The target is dihydrofolate reductase.

Target sequence: MIKMIIATDVRGGIGFQNKLPWCCPEDLQYFKEQTEGSTVVMGRNTWVSLQRLGMKNGLPERINKVITSQSKFLTGNMRKEHYISMGVVKNKLLRQAKFYGDEVFIMGGKSLYEQLFHLVDEVHHTTIKGDYECDTFVDTCMWEDNTNWFLDEVKTLSEVAEVKIWRKA

Starting binder: MDDDDDDFSWLAQIIAQAWLDEFEAGKLSPEEFREKMEDFSRRLRELMAADGGDYSSARAFLEAMAERLESQ

A model of the two together, with the target as the first chain:
């Protein structure tokens, strides 16, 4: 199953000047609980940032797959078969999810959410209460108020954070 | 083709949580955890100096985690 995991403010905001304007430990714990033992899909900039911040093996306890056409510039302990070009990403992810039955999480950012949404079967959307004056947004109408999607589950994470789990109809 | 938008602040918080998890699982001593948090904070400051970015929310999160552990 191919899943998307995303946190936004009430307007679909995901960041301000490349930073998260909120701090929500409960959402960080939810992210870990959902993705641990699974595959996470990230972009080149996210992988490079993990390396620069000291995470040589990527996120621990997960298989890390990196979407890039520039795999020869990547560092860290990444096997070659874990680099995926956008040109073949559909076949690679669908095979892993459908043929092998693996759980695969798209962890963002904006570009990956938008480019890969057509592959997604399930959305984990955390809403952080408030308007954080973001400058970067994802259109939550891709799953909200959309007859192709239904709300399956709602989980309260804290007084300010709620996760909704959406599935394709 | 290349992913050019990431959230360093969110990513920094995820990394900090990963070190905290290793510490709580007994894989890091208090001293080893403190060293990793100090190294991580130094790396954030170097990134701020090089790129002009503001990582203050991620740094504040890491400092709060370190203070919480010292009070145990």
């Amino acid at each position: 199953m191919i899943k998307m995991i995303i946190a936004t403010d009430v307007r679909g905001g995901i960041g301000f000047q490349n930073k998260l304007p909120w701090c929500c430990p409960e959402d960080l714990q939810y992210f870990k609980e959902q993705t641990e033992g699974s595959t996470v899909v990230m972009g080149r900039n996210t992988w490079v940032s993990l390396q620069r911040l000291g995470m040589k093996n990527g996120l621990p306890e997960r298989i890390n797959k990196v979407i890039t056409s520039q795999s020869k510039f990547l560092t860290g302990n990444m096997r070659k078969e874990h680099y995926i070009s956008m040109g073949v990403v559909k076949n690679k992810l669908l095979r892993q999810a459908k043929f092998y039955g693996d759980e695969v999480f798209i962890m963002g950012g904006k570009s990956l959410y938008e480019q890969l949404f057509h592959l997604v079967d399930e959305v984990h959307h955390t809403t952080i209460k408030g308007d954080y004056e973001c400058d970067t947004f994802v259109d939550t109408c891709m799953w909200e108020d959309n007859t192709n999607w239904f709300l399956d589950e709602v989980k309260t994470l804290s007084e300010v954070a709620e996760v909704k789990i959406w599935r394709k109809a | 083709m290349d992913d050019d938008d990431d959230d360093f602040s969110w990513l920094a918080q995820i990394i900090a949580q990963a070190w905290l998890d290793e510490f709580e699982a007994g894989k890091l001593s208090p001293e080893e955890f403190r060293e990793k948090m100090e190294d991580f904070s130094r790396r954030l400051r170097e990134l701020m100096a090089a790129d002009g970015g503001d990582y203050s929310s991620a740094r504040a999160f890491l400092e709060a985690m370190a203070e919480r552990l010292e009070s145990q």

Every structure and binding outcome here is a computed prediction, not a measurement.

## Candidate 1

Judge the binder with D to E at positions 4 and 7, I to V at 14 and L to A at 44: does predicted binding drop? Yes, it drops. Neither this candidate nor the starting design docks convincingly, so contacts cannot explain why. The starting design remains the reference.

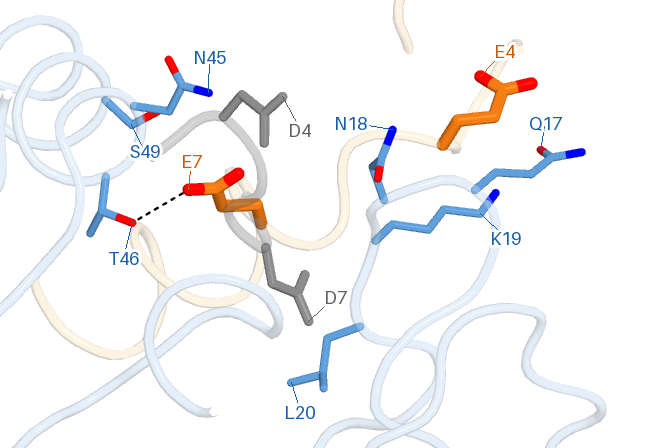
D to E at binder positions 4 and 7 near target K19 and N45, with old side chains gray, new ones orange and target residues blue. Throughout, dashed lines are the polar contacts of just the one model drawn; the description keeps to bonds found in a majority of the models.

## Candidate 2

Do D to H at position 4, Q to Y at 13, K to I at 27 and R to K at 43 make the modelled association less stable? Yes, it becomes less stable. Again there is no reliable placement to interpret, and the reference stays.

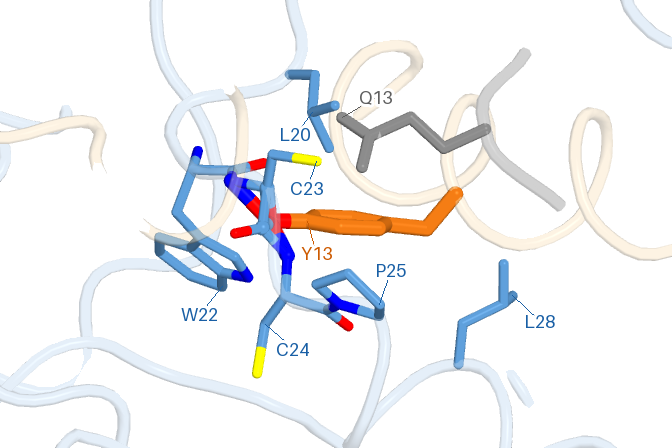
Q to Y at binder position 13, with target L20, W22 and L28.

## Candidate 3

Might D to R at position 6, Q to Y at 17 and L to V at 47 be expected to weaken binding? No; it should bind better, and a definite pose emerges. Binder R6, in the opening loop, hydrogen-bonds to target Y113 and the M107 backbone, and through its own backbone to T46. Arginine offers reach and hydrogen-bond donors that aspartate lacks. Binder Y17, in helix 1, rests on target L28, and V47, in helix 2, on target R52. The three replacements share the credit and enter the reference.

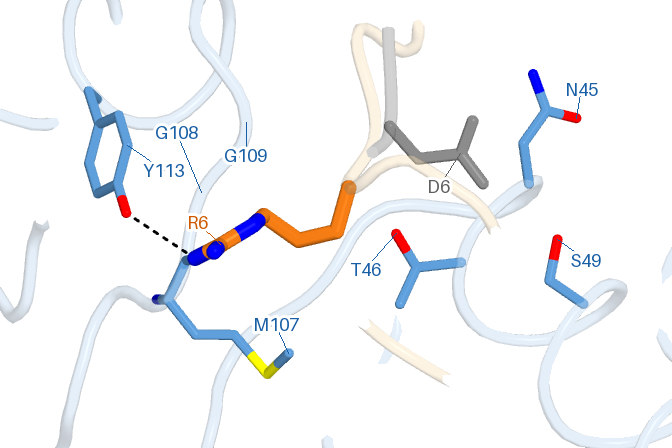
D to R at binder position 6, with target T46, M107 and Y113.

## Candidate 4

Is the predicted effect of D to E at position 4, D to K at 5 and L to V at 69 positive, negative, or null? About null. Position 5 gives up a hydrogen bond to target N45, and binder D7 loses its hold on target K19 and L20. New contacts from binder S9 to target L20 and binder L44 to target L53 may compensate. The reference is unchanged.

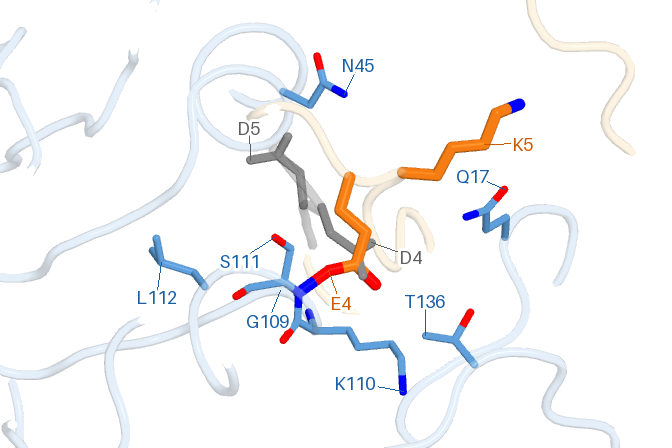
D to E at binder position 4 and D to K at 5, with target N45 and S111.

## Candidate 5

Judge A to S at position 12, Y to V at 17, D to N at 21 and R to N at 43: does computed binding drop? Yes, and the pose becomes uncertain. In the reference, which stands, binder A12 and R43 touch target L53, Y17 covers target L28, and D21 forms a salt bridge with target K32. Smaller or more polar neighbours may suit those leucines less well.

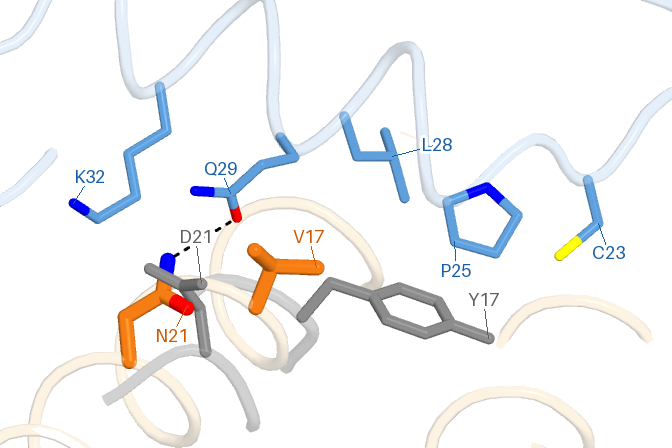
Y to V at binder position 17 and D to N at 21, with target L28 and K32.

## Candidate 6

Do F to L at position 8, W to E at 10, I to L at 14 and E to A at 70 destabilize the predicted association? Yes, it is less stable, with no dependable pose. Binder W10 lies against target L20, F31 and M107, where a carboxylate may be unwelcome, though no replacement is tested alone. None is kept.

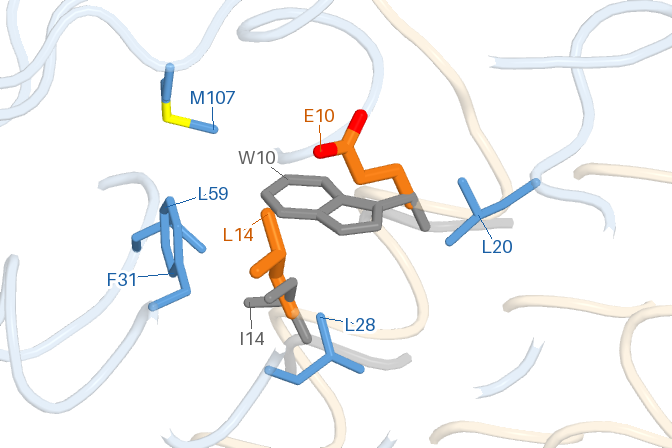
I to L at binder position 14 and W to E at 10, with target L20, F31 and M107.

## Candidate 7

Might D to T at position 4, D to F at 7, D to A at 21 and R to K at 43 be expected to impair binding? Yes, much poorer binding is expected, and docking turns uncertain. Binder D7 nestles against target N18, K19 and L20, hydrogen-bonding to the L20 backbone. A phenyl ring may crowd this loop. The reference stays.

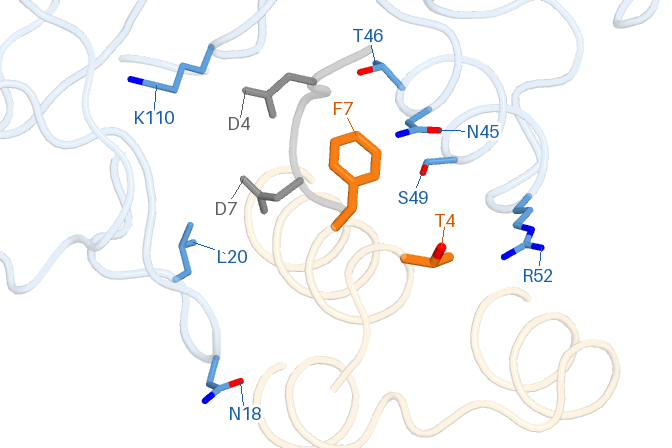
D to F at binder position 7 and D to T at 4, with target N18, L20 and K110.

## Candidate 8

What effect on predicted affinity follows D to T at position 4, D to W at 7 and Y to V at 17? A strongly negative one, without a trustworthy pose. This again suggests limited room at position 7, but both aromatic replacements come with binder T4, so the cause is unresolved. Nothing carries forward.

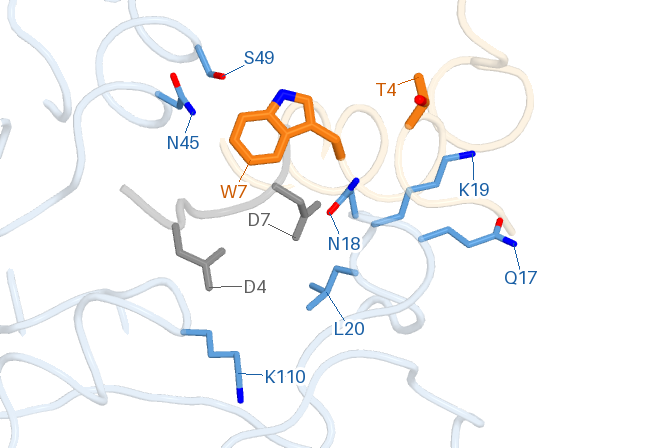
D to W at binder position 7 and D to T at 4, laid onto the reference pose near target K19 and L20.

## Candidate 9

Judge L to S at position 11, A to V at 12 and R to W at 43: does modelled binding drop? Yes, sharply, and no clear placement survives. Serine probably cannot fill the space binder L11 occupies against target T46 and L50, while the two bulkier residues may crowd target L53. The reference holds.

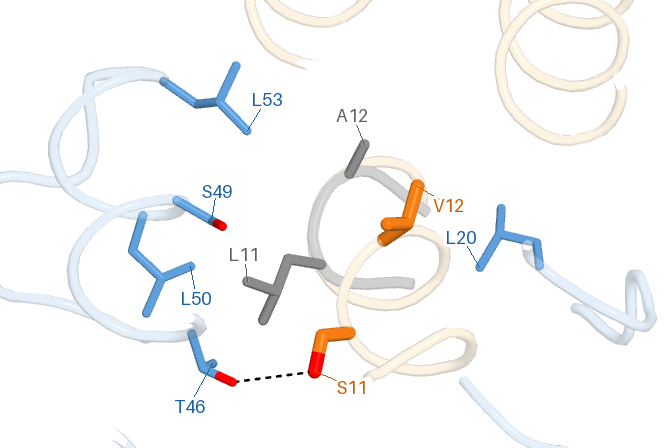
L to S at binder position 11 and A to V at 12, with target T46, L50 and L53.

## Candidate 10

Do F to L at position 8, S to L at 9 and D to F at 21 make the computed association less stable? No, it becomes far more stable. Binder L9 presses on target L20, which serine only grazes, plausibly burying more nonpolar surface. Binder L8 keeps contact with target L53, and F21 trades the salt bridge to target K32 for contact with Q29. Binder D3 also gains backbone hydrogen bonds to target K110 and S111. This is the new reference.

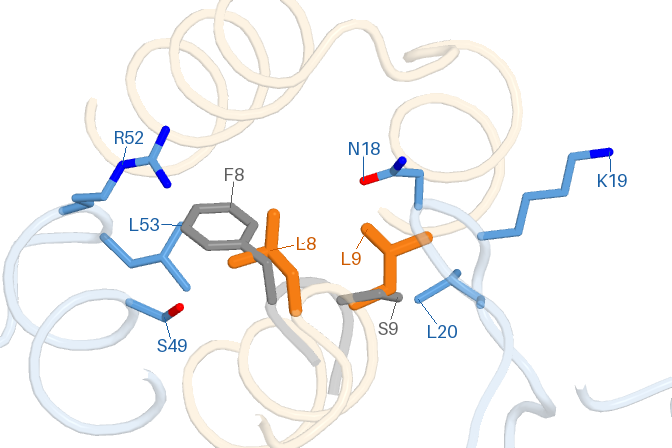
F to L at binder position 8 and S to L at 9, with target L20 and L53.

## Candidate 11

Might D to N at position 3, R to M at 6, L to E at 9 and F to D at 40 be expected to weaken binding? Yes, far weaker binding is expected, with no settled pose. Methionine cannot reproduce the side-chain hydrogen bonds of binder R6, and acids replace hydrophobic residues facing target L20 and L53. Any of these could contribute; none is retained.

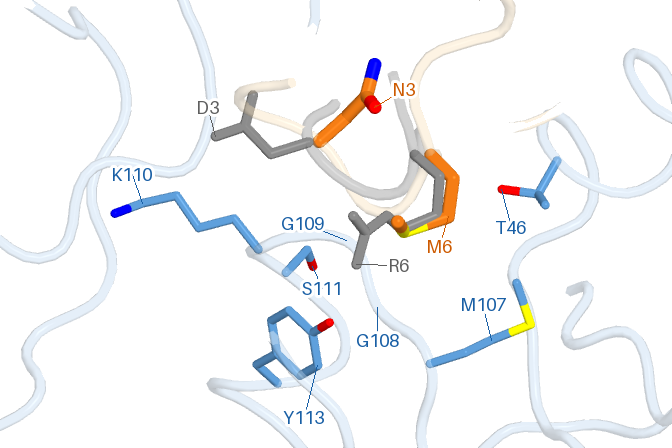
R to M at binder position 6 and D to N at 3, with target M107, K110 and Y113.

## Candidate 12

How do R to K at position 6, I to T at 14 and L to F at 44 affect predicted affinity? Very negatively, leaving the pose in doubt. Lysine keeps the charge of binder R6 but lacks its branched array of donors. Threonine may also suit target L28 and F31 less than isoleucine does. The reference stays.

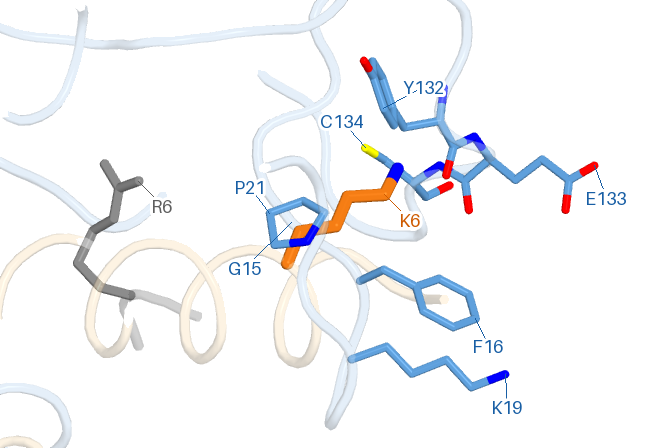
R to K at binder position 6, laid onto the reference pose, with target F16, K19 and E133.

## Candidate 13

Judge L to V at position 8, Q to I at 13, I to L at 15 and S to Y at 57: does predicted binding drop? Yes, steeply, with no credible docking. Binder I15 fits against target L50, L53 and M55, and L8 against L53, so shape may matter even among similar side chains. The contacts single out no cause, and the reference stands.

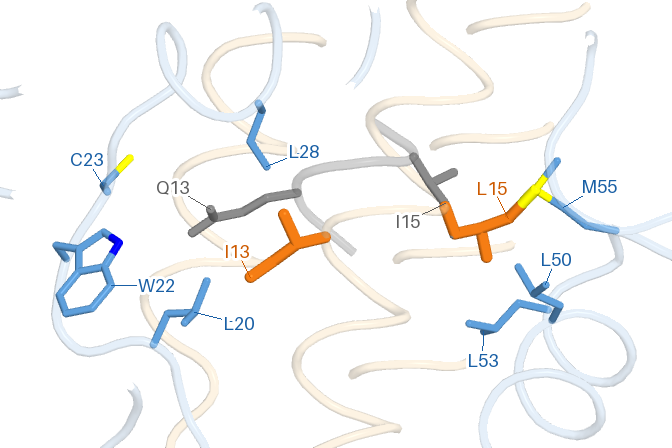
I to L at binder position 15 and Q to I at 13, with target L28, L50 and M55.

## Candidate 14

Do D to K at position 5, D to S at 7, W to K at 10 and E to D at 22 destabilize the modelled association? No, it becomes more stable. Binder S7 hydrogen-bonds to target T46, D22 forms a salt bridge with target K32, and F21 spreads onto target P25, L28 and K32. These gains apparently outweigh losing the hydrogen bonds of binder D3 and D5 and the contact of W10 with target F31 and M107. All four replacements join the reference.

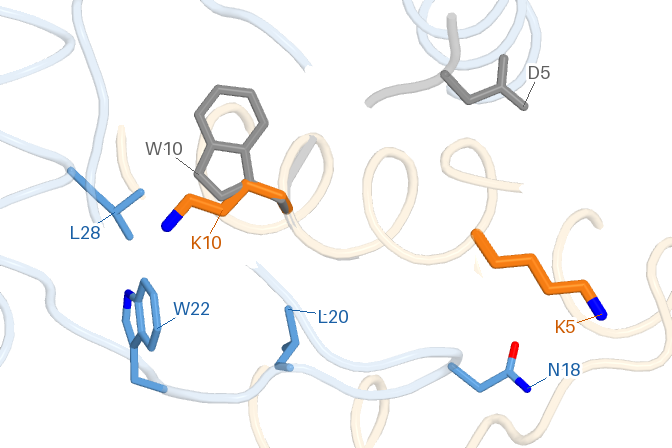
D to K at binder position 5 and W to K at 10, with the old binder laid onto the new pose near target N18 and L20.

## Candidate 15

Might D to P at position 2, L to M at 11 and A to G at 18 be expected to weaken binding? No; binding should be similar. Binder M11 still meets target T46 and L50 and reaches M107, suggesting another long nonpolar chain can serve. Binder P2 gains target Q17, while G18 nearly loses target K32. The reference is unchanged.

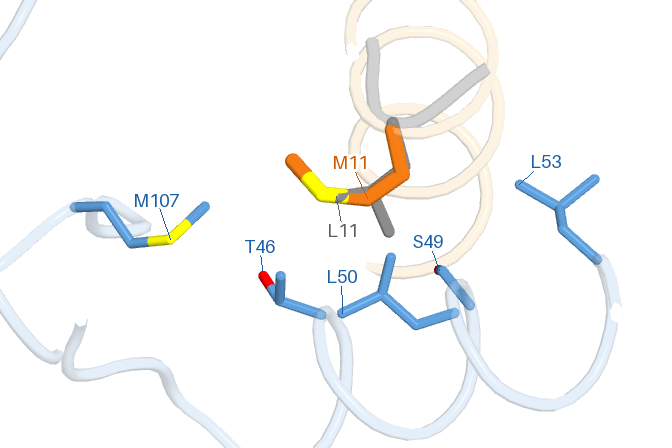
L to M at binder position 11, with target T46, L50 and M107.

## Candidate 16

Is the predicted effect of M to Q at position 1, D to P at 2, Q to E at 13 and G to M at 53 positive, negative, or null? Positive. Three loop positions with no lasting target contact now engage: binder Q1 with target S69, P2 with Q115, and M53 with N18. Binder E13 keeps glutamine's contacts with target L20 and L28, so the wider rim may explain the gain. This becomes the reference.

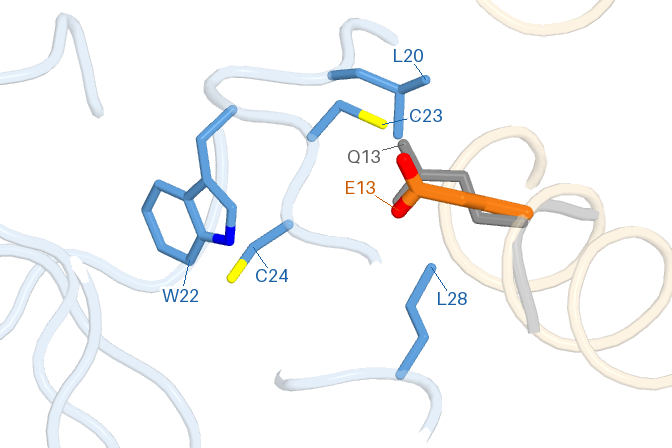
Q to E at binder position 13, with target L20 and L28.

## Candidate 17

Judge Q to E at position 1, K to I at 5, L to K at 9 and Y to V at 17: does computed binding drop? Yes, greatly. The four positions lose contact with target S69, N45, K19 and C23, respectively. Binder R6 also loses its hydrogen bonds to target T46 and M107, suggesting that nearby changes can loosen this anchor. The reference stays.

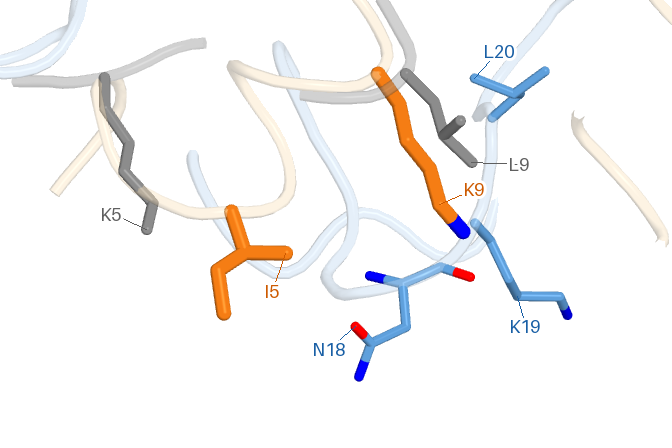
K to I at binder position 5 and L to K at 9, with the old binder laid onto the new pose near target K19 and L20.

## What the target wants

The best design is candidate 16, which includes the replacements from candidates 3, 10 and 14 and is predicted to bind far better than the start.

Final binder: QPDDKRSLLKLAEIIAYAWLFDFEAGKLSPEEFREKMEDFSRRLREVMAADGMDYSSARAFLEAMAERLESQ

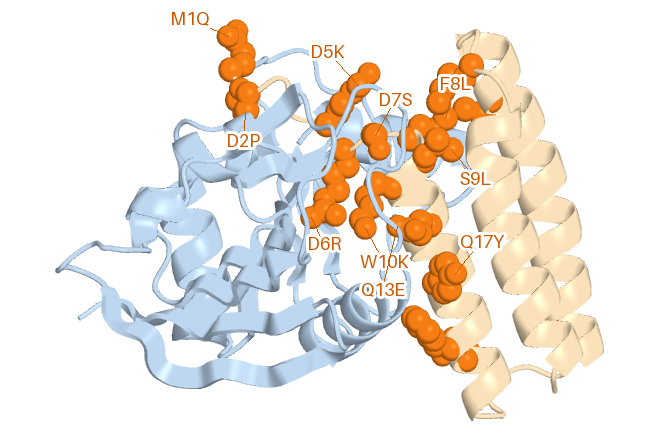
The final complex, with the target pale blue, the binder pale orange and side chains that differ from the start as orange spheres.

The predictions favor arginine at binder position 6, hydrogen-bonding to target T46, M107 and Y113, followed by a largely hydrophobic helix 1. Binder L9 covers target L20, I14 meets F31, and L8, L11 and I15 together cover L50, L53 and M55, helped by F40 and R43 from helix 2. Aromatic residues at binder positions 17 and 21 suit target P25 and L28, and aspartates at 22 and 51 pair with target K32 and R52.

The predictions disfavor replacing binder R6, or placing aromatics at 7, charges at 9, small polar residues at 11 or 14, or valine at 17. Because every replacement comes in a group, these preferences remain inferences.